# Editing a minibinder against an F420-dependent oxidoreductase

A tryptophan, with its broad two-ring side chain, sits on a helix near the C-terminus of our target, an F420-dependent oxidoreductase family protein from Actinomycetes. The sequence used here may be just one domain of that protein.

Target sequence: MLLPEQTVILTNSADEARAIGTDWLRAYLALPNYAKNLLRTGFSSDDLAQVSDRLFDAIIAWGDEEAVMRRVAEHQAAGADHVCVQVLLADQTAFPREQWRRLAAACNA

Starting minibinder, 78 residues: MTERERLLAYFNTFVMLIIGSDSESVIRKATSLARKAAKKAGLSYEEARQFLLNKNRNGLDDEVLKDIFDALKKVYDN

Co-folded model of the target and the binder:
Amino acid sequence: MLLPEQTVILTNSADEARAIGTDWLRAYLALPNYAKNLLRTGFSSDDLAQVSDRLFDAIIAWGDEEAVMRRVAEHQAAGADHVCVQVLLADQTAFPREQWRRLAAACNA
Amino acid sequence: MTERERLLAYFNTFVMLIIGSDSESVIRKATSLARKAAKKAGLSYEEARQFLLNKNRNGLDDEVLKDIFDALKKVYDN
């Protein structure tokens, strides 16, 4: 059973997506097994060091609900049975209630 | 990641879909999937409650707590 985890930021602003996601992604990259795997799959050490747009867009699904559901569909086409979603917010003390409402509505489509 | 950890991760996702949806069909599907994941993981109500409260510990106001408890009632009330 294939159960990928997909990190999501619901914003159409690339600058906002980068502001929210870059610290999370740096923490992700600090885990040696994840960094080594990304290098093996074709990312350069510069991609990792700079948190390049190419790396960011490969790991984080951002945009509106349609963009996120498109990434979910790509996982499903690659054989995923279900996709585990993690939602990031600019306010790390808040629960992503509205974001889950938007995602749940998109799942019905 | 262990199989149990994976089942817990998507259990959380299905519970969040229950909470977020105003569609009866989405709620029923997500509830069914959450039930299957909980059964496979051997997840008791109390374990599920503790897991969800810890996983979603940021921003737990009374409204979020009520939604989590209402969703758990659906998942564990057959």
């Amino acid at each position: 059973m294939l159960l990928p985890e997909q990190t999501v930021i619901l914003t159409n602003s690339a600058d906002e997506a980068r502001a929210i996601g870059t610290d999370w992604l740096r923490a992700y990259l600090a885990l040696p097994n994840y960094a080594k795997n990304l290098l093996r799959t074709g990312f350069s050490s510069d991609d990792l060091a700079q948190v390049s747009d190419r790396l960011f867009d490969a790991i984080i699904a951002w945009g509106d609900e349609e963009a996120v559901m498109r990434r979910v569909a790509e996982h499903q086409a690659a054989g995923a049975d279900h996709v585990c979603v993690q939602v990031l917010l600019a306010d790390q003390t808040a629960f992503p209630r509205e974001q889950w409402r938007r995602l749940a509505a998109a799942c019905n489509a | 990641m262990t199989e149990r950890e994976r089942l817990l991760a998507y259990f959380n996702t299905f519970v969040m879909l229950i909470i977020g949806s105003d569609s009866e069909s989405v709620i029923r599907k997500a509830t069914s999937l959450a039930r299957k994941a909980a059964k496979k993981a051997g997840l008791s109500y109390e374990e599920a409650r503790q897991f969800l409260l810890n996983k979603n510990r940021n921003g737990l106001d009374d409204e979020v707590l009520k939604d989590i408890f209402d969703a758990l009632k659906k998942v564990y009330d057959n």

All structures and binding effects below are model predictions, not experimental findings. Each candidate makes one edit to the parent, meaning the best design so far, and is compared with it.

## p.Val64Trp

Val64 lies in the binder's fourth helix. The starting design has no reliable placement on the target, so we cannot say what it touches. Do you think p.Val64Trp pushes affinity up or down?

Prediction: Down. The candidate cannot be placed reliably either, leaving no contacts to explain the decline. We keep the starting design.

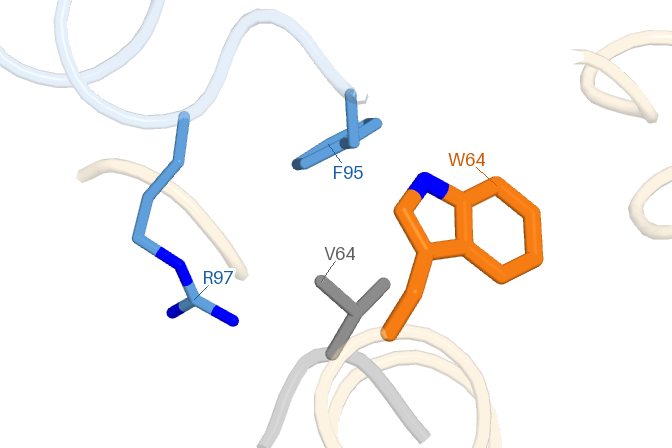
Binder edit p.Val64Trp near target Phe95 and Arg97, with the old side chain gray, the new one orange and target residues blue, as in all the close-ups. Only one of the repeated predictions is pictured each time, with dashes for its possible hydrogen bonds; the text follows the consensus of the predictions, so the two can differ.

## p.Ser21Ala

This edit removes the hydroxyl from Ser21, in the loop after the binder's first helix, whose contacts are likewise unknown. Is p.Ser21Ala tolerated without loss of affinity?

Prediction: Yes, and affinity even improves greatly. The binder now has a well-defined position, with Ala21 just grazing target Ala104. A small nonpolar group may suit this spot better than a hydroxyl, or may favor a useful loop shape. This candidate becomes the parent.

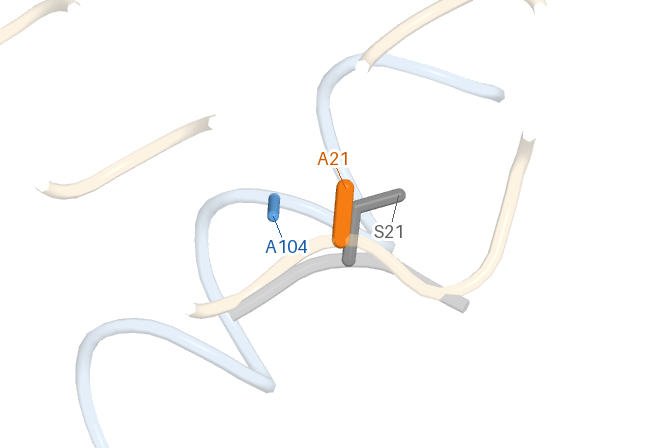
Binder edit p.Ser21Ala beside target Ala104.

## p.Thr13Trp

Thr13, in the binder's first helix, hydrogen-bonds to the backbone of target Val85 and rests against target Trp100. Would p.Thr13Trp be a step backward?

Prediction: Yes, binding worsens sharply. The complex loses its defined arrangement. Tryptophan lacks threonine's hydroxyl and probably needs more room than is available between the target's strand and helix.

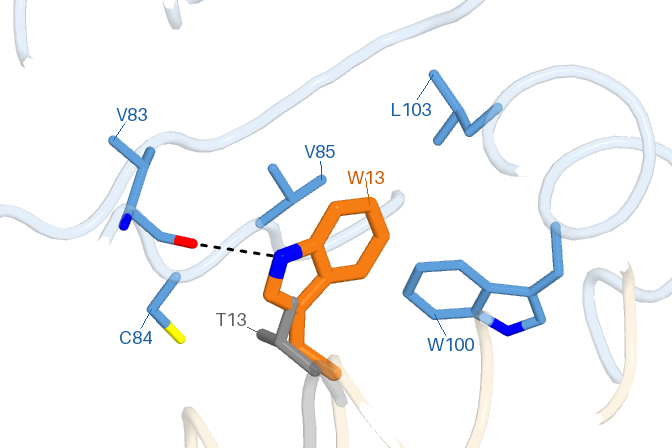
Binder edit p.Thr13Trp with target Val83, Cys84, Val85, Trp100 and Leu103.

## p.Leu17Val

One helical turn along, binder Leu17 lies against target Trp100 and Ala104. Valine is also hydrophobic, but one carbon shorter. Does p.Leu17Val move affinity up or down?

Prediction: Down, by a lot. No dependable binding position remains. Leucine's reach seems to matter for meeting the target helix, so the parent keeps it.

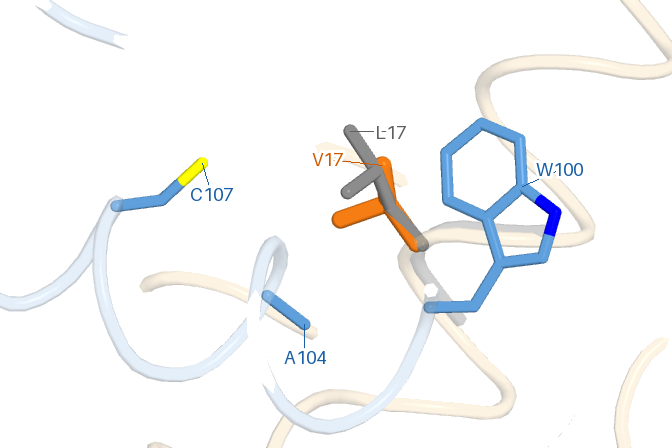
Binder edit p.Leu17Val with target Trp100, Ala104 and Cys107.

## p.Asp67Glu

Asp67, in the binder's fourth helix, forms a salt bridge with target Arg97. Can the binder take the longer acid of p.Asp67Glu without losing affinity?

Prediction: Yes, with affinity about unchanged. Glu67 keeps the bridge, and another appears between binder Lys55 and target Glu5. The flexible arginine can presumably meet either acid. With no clear gain, Asp67 stays.

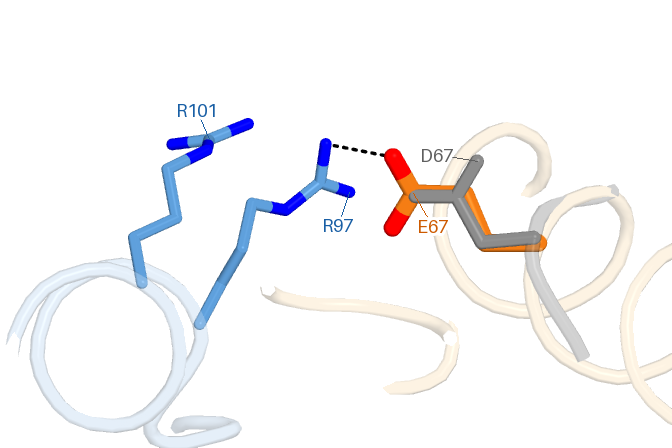
Binder edit p.Asp67Glu with target Arg97 and Arg101.

## p.Thr13Ala

We return to binder Thr13, with its hydrogen bond to target Val85 and its contact with target Trp100, and make it smaller. Would p.Thr13Ala set the binder back?

Prediction: Yes, binding is much weaker. The binder's position again becomes uncertain. Alanine is unlikely to crowd anything, so bulk alone cannot explain both results here. The missing hydroxyl is a plausible common cause.

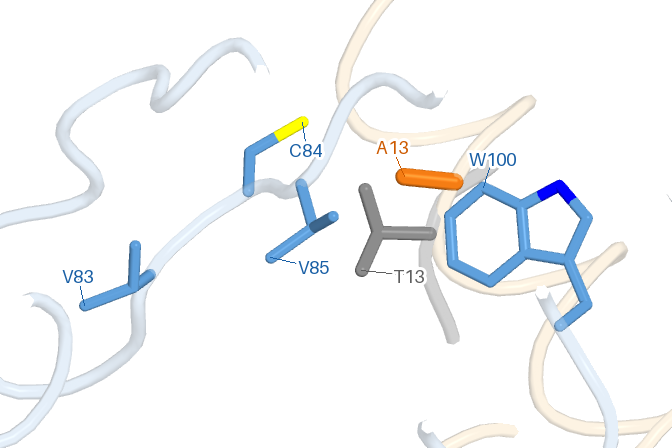
Binder edit p.Thr13Ala with target Val83, Cys84, Val85 and Trp100.

## p.Asn56Trp

Asn56, in the binder's third helix, leans on Phe95 in a target loop. The edit offers that ring an aromatic neighbor. Which way would you expect p.Asn56Trp to push affinity?

Prediction: Steeply down. The model can no longer settle on a complex. Aromatic rings pair well only when space and angle allow, and tryptophan may simply be too large here. Asn56 stays.

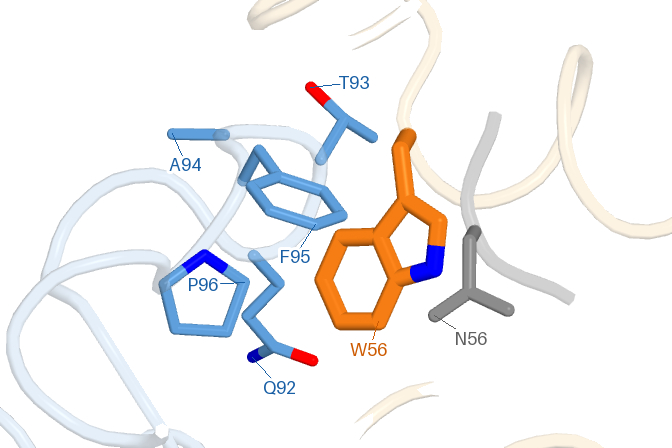
Binder edit p.Asn56Trp beside the target stretch from Gln92 to Pro96.

## p.Asn58Asp

Binder Asn58, a loop residue, hydrogen-bonds to the backbone of target Gln92 and touches both Gln92 and Thr93. Aspartate has nearly the same shape. Is p.Asn58Asp tolerated without loss of affinity?

Prediction: No, a great deal of affinity is lost. The candidate has no trustworthy placement. Asparagine's amide can donate a hydrogen bond to a backbone carbonyl, whereas a carboxylate cannot and would be repelled. That likely explains the loss, and Asn58 stays.

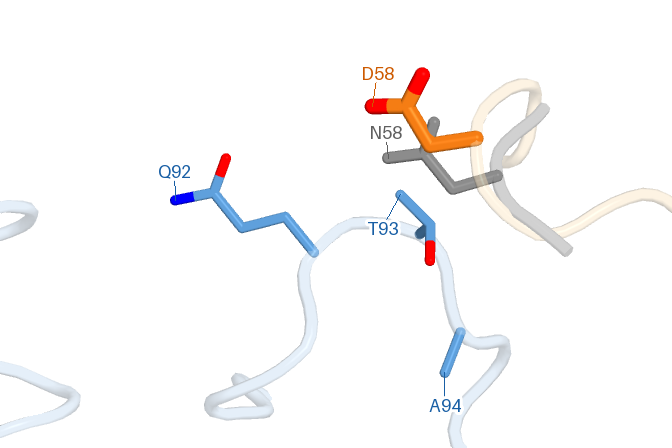
Binder edit p.Asn58Asp with target Gln92, Thr93 and Ala94.

## p.Tyr10Ser

Tyr10, in the binder's first helix, spreads across target His82, Val83 and Cys84. Would shrinking it with p.Tyr10Ser be a step backward?

Prediction: No, a step forward. Ser10 only brushes target Cys84, but contacts appear elsewhere: binder Met1 with target Glu5, binder Leu7 with target Leu3, and binder Lys40 with target Met1. Removing the ring may let the binder settle closer to the target's N-terminus. This is the new parent.

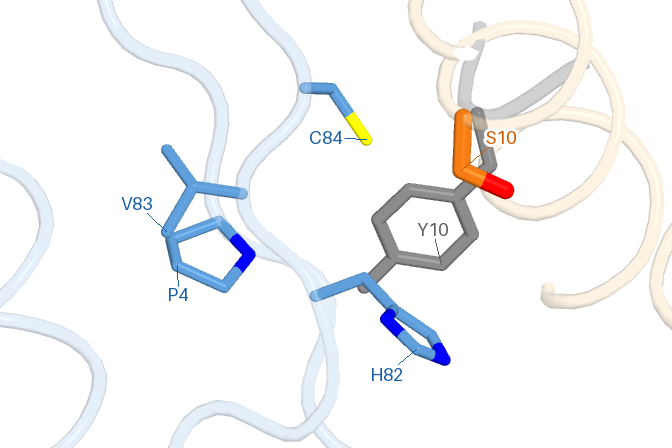
Binder edit p.Tyr10Ser with target Pro4, His82, Val83 and Cys84.

## p.Glu63Asp

Glu63, in the binder's fourth helix, rests against target Arg97. Does shortening it with p.Glu63Asp send affinity up or down?

Prediction: Neither direction, it seems. Asp63 hydrogen-bonds to the arginine through its own backbone, which needs no particular side-chain length. The negative charge also survives, perhaps making the exchange an even one. We keep Glu63.

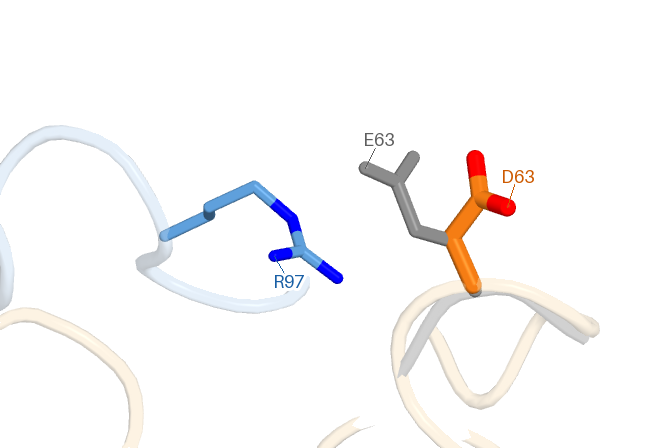
Binder edit p.Glu63Asp beside target Arg97.

## p.Leu33Ile

Leu33, in the binder's second helix, touches target His82. Isoleucine has the same atoms but branches nearer the backbone. Does affinity survive p.Leu33Ile?

Prediction: Yes, and it even improves. Ile33 still meets His82, while binder Thr13 gains contact with target Cys84 and binder Leu17 with target Leu103. The benefit may be indirect, with the new shape seating the neighboring first helix more snugly. The candidate becomes the parent.

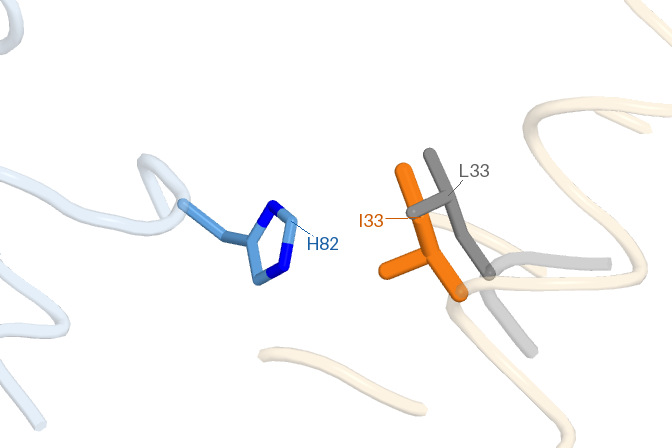
Binder edit p.Leu33Ile beside target His82.

## p.Ala21Ile

Binder Ala21 makes only glancing contact with target Ala104, and isoleucine offers more hydrophobic surface. Would p.Ala21Ile be a step backward?

Prediction: Yes, binding worsens greatly. Ile21 reaches target Ala104, Ala105 and Asn108, and binder Ile19 meets target Phe95, while binder Thr13 loses target Cys84. The added contacts do not account for the drop, though the bulk may strain the loop or shift the binder. Ala21 stays.

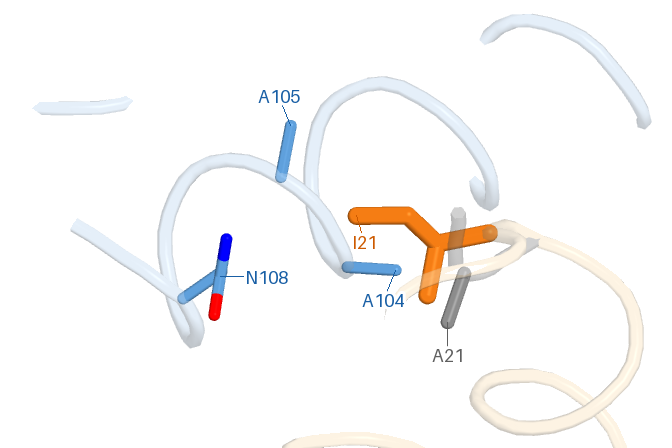
Binder edit p.Ala21Ile with target Ala104, Ala105 and Asn108.

## p.Leu17Val in the current parent

With Ser10 and Ile33 in place, binder Leu17 touches target Trp100, Leu103, Ala104 and Cys107. In this setting, do you expect p.Leu17Val to raise or lower affinity?

Prediction: Affinity falls, though less steeply than before. This time the complex stays defined. Val17 reaches only Trp100, and binder Thr13 loses its own contact with that ring. This supports the idea that valine is too short to fill the hydrophobic patch, and Leu17 stays.

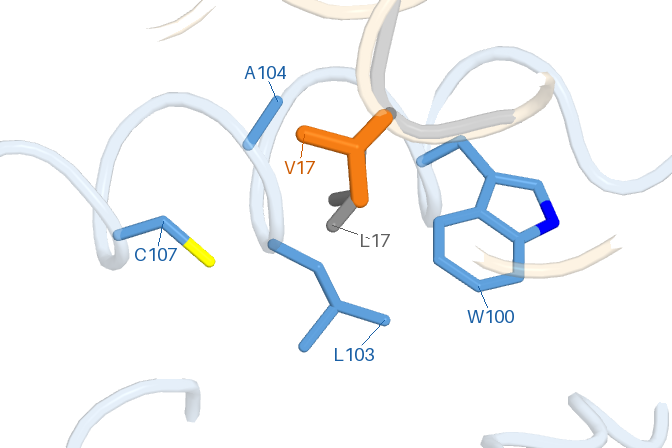
Binder edit p.Leu17Val with target Trp100, Leu103, Ala104 and Cys107.

## p.Ile33Met

Binder Ile33 sits against target His82. Methionine is nonpolar too, but unbranched and flexible. Is p.Ile33Met tolerated without loss of affinity?

Prediction: No, affinity is lost. Met33 scarcely reaches His82. Binder Ser23 picks up target Asn108, but the first-helix contacts with target Cys84 and Leu103 that arrived with isoleucine disappear. Of the three side chains tried here, isoleucine seems to brace that helix best, and it stays.

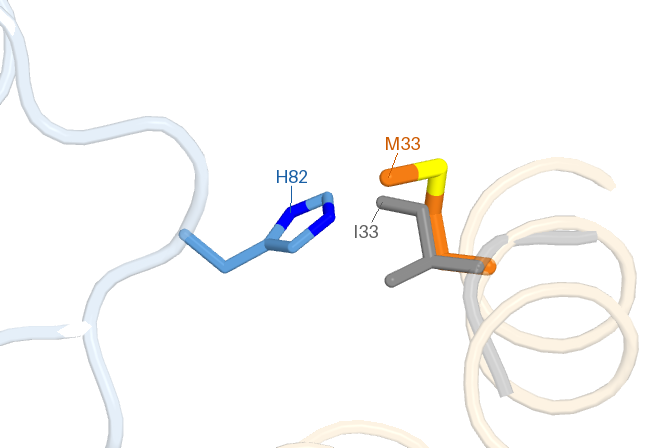
Binder edit p.Ile33Met beside target His82.

## p.Val26Thr

Val26, in the binder's second helix, lies against target Cys107 and Asn108. The edit swaps a methyl for a hydroxyl. Would p.Val26Thr cost the binder ground?

Prediction: No, it is more like standing still. Thr26 gives up those close contacts and hydrogen-bonds to Asn108. On this partly polar surface, the two kinds of interaction may be worth about the same. We keep Val26.

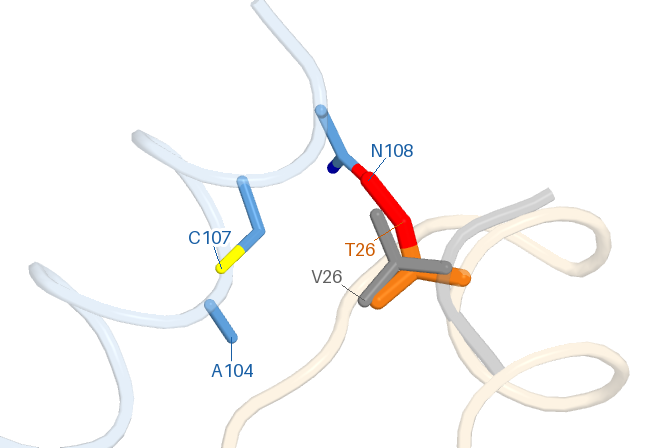
Binder edit p.Val26Thr with target Ala104, Cys107 and Asn108.

## p.Lys29Gln

Lys29, also in the binder's second helix, hydrogen-bonds to the backbone of Ala109, the last target residue. What is your guess for p.Lys29Gln, affinity up or down?

Prediction: Neither, apparently. Gln29 has no persistent contact with the target. A bond to a chain end, probably mobile and exposed to water, may contribute little. The parent is unchanged.

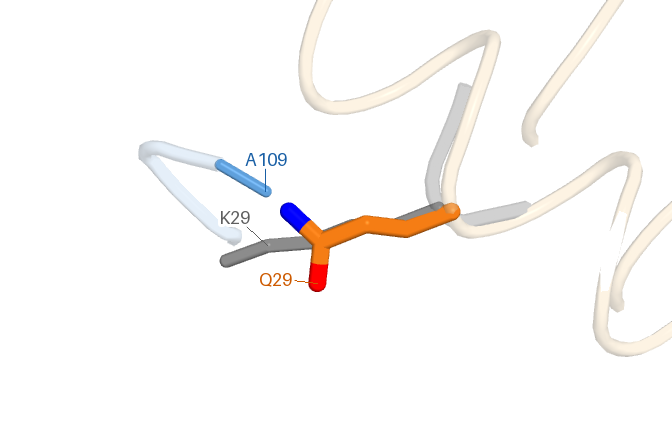
Binder edit p.Lys29Gln near target Ala109.

## p.Phe14Leu

Phe14, in the binder's first helix, presses against target His82. Can the binder trade this ring for an aliphatic chain, in p.Phe14Leu, and keep its affinity?

Prediction: No, affinity drops. Leu14 makes no lasting target contact. Binder Ser23 gains target Asn108, but binder Thr13 loses target Cys84 and binder Leu17 loses target Leu103. The ring probably both reaches the histidine and helps position its own helix, so Phe14 stays.

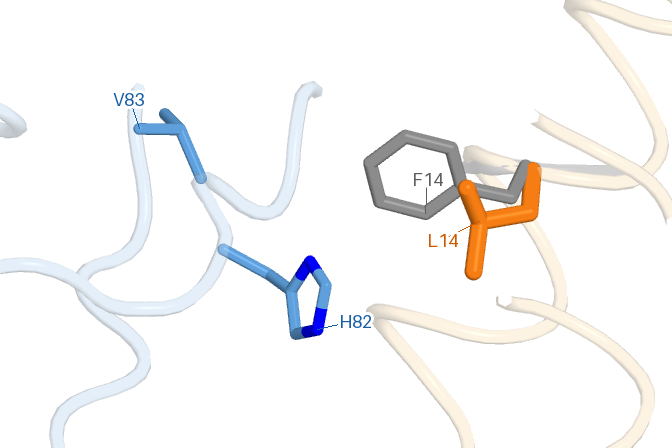
Binder edit p.Phe14Leu with target His82 and Val83.

## p.Leu7Ile

Leu7, early in the binder's first helix, meets target Leu3. Would p.Leu7Ile be a step backward?

Prediction: No, binding stays about level. Ile7 only skims Leu3, and binder Thr13 loses target Cys84. This edge of the interface seems forgiving, and the Cys84 contact alone is apparently not decisive. We keep Leu7.

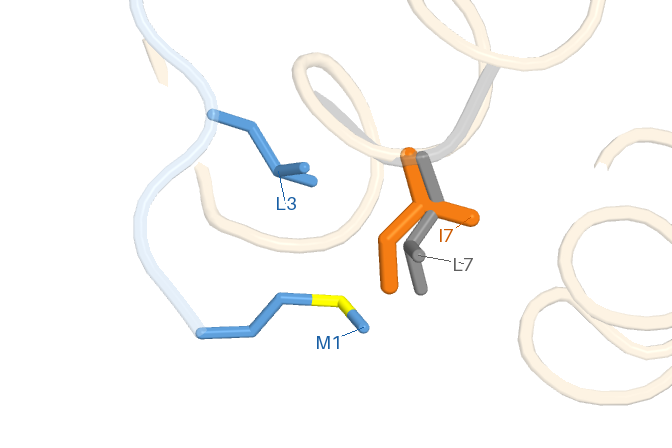
Binder edit p.Leu7Ile with target Met1 and Leu3.

## p.Thr13Phe

Binder Thr13 now touches target Cys84, Val85 and Trp100, and still hydrogen-bonds to the Val85 backbone. Does p.Thr13Phe push affinity up or down?

Prediction: Far down. Phe13 touches the same residues, but the hydrogen bond is gone. The binder gains contacts with target Pro4 and Glu5, including a salt bridge from its Lys55, and loses those with target Leu3 and Leu103. Every replacement tried at this position lacks a hydroxyl, which suggests that the bond matters, although threonine's size may count too. Thr13 stays.

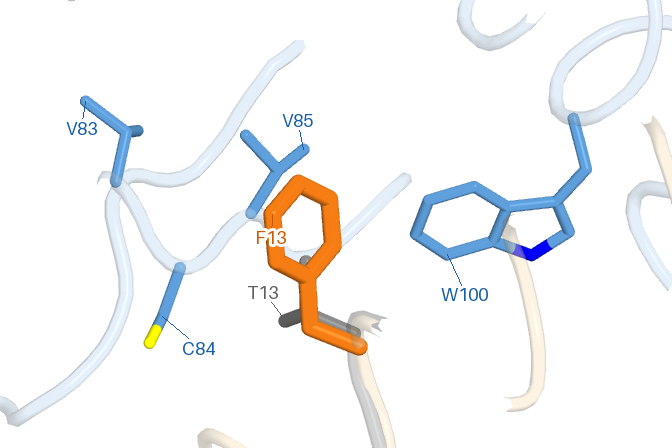
Binder edit p.Thr13Phe with target Val83, Cys84, Val85 and Trp100.

## The resulting design

The best design carries p.Ser21Ala, p.Tyr10Ser and p.Leu33Ile. It is predicted to bind far better than the start, with a confidently modelled interface.

Final sequence: MTERERLLASFNTFVMLIIGADSESVIRKATSIARKAAKKAGLSYEEARQFLLNKNRNGLDDEVLKDIFDALKKVYDN

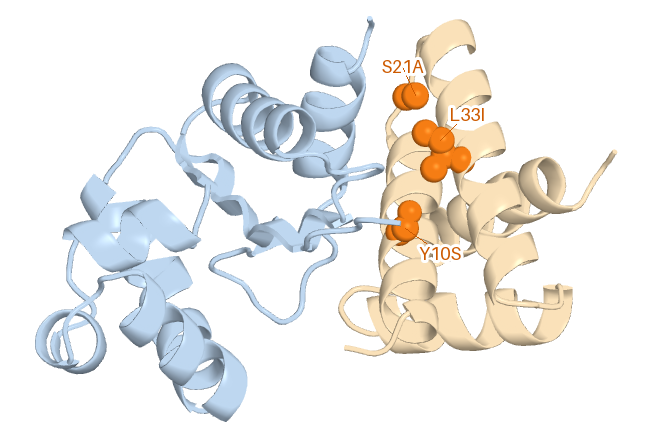
The whole final complex, with the target pale blue, the binder pale orange and the side chains that differ from the start as orange spheres.

## What this target wants

The predictions favor a binder whose first helix fits closely against target Trp100 and the strand containing Val85. Binder position 13 does best with threonine, compact and able to hydrogen-bond to that strand. Position 17 needs leucine's reach across the target helix, and position 14 prefers phenylalanine against target His82, with isoleucine at 33 meeting the same histidine.

Along the target loop from Gln92 to Phe95, the predictions favor keeping asparagine at binder positions 56 and 58, the latter as a likely hydrogen-bond donor. Either acid serves at binder 63 or 67 beside target Arg97, though removing those charges is untested. Binder positions 7, 26 and 29 accept the modest changes tried.

Small side chains are favored at two binder positions, serine at 10 and alanine at 21. The modelled results argue against added bulk at 13, 21 and 56, a negative charge at 58, methionine at 33, and trimming 13, 14 or 17. On this surface, a side chain that touches more of the target is not necessarily predicted to bind better.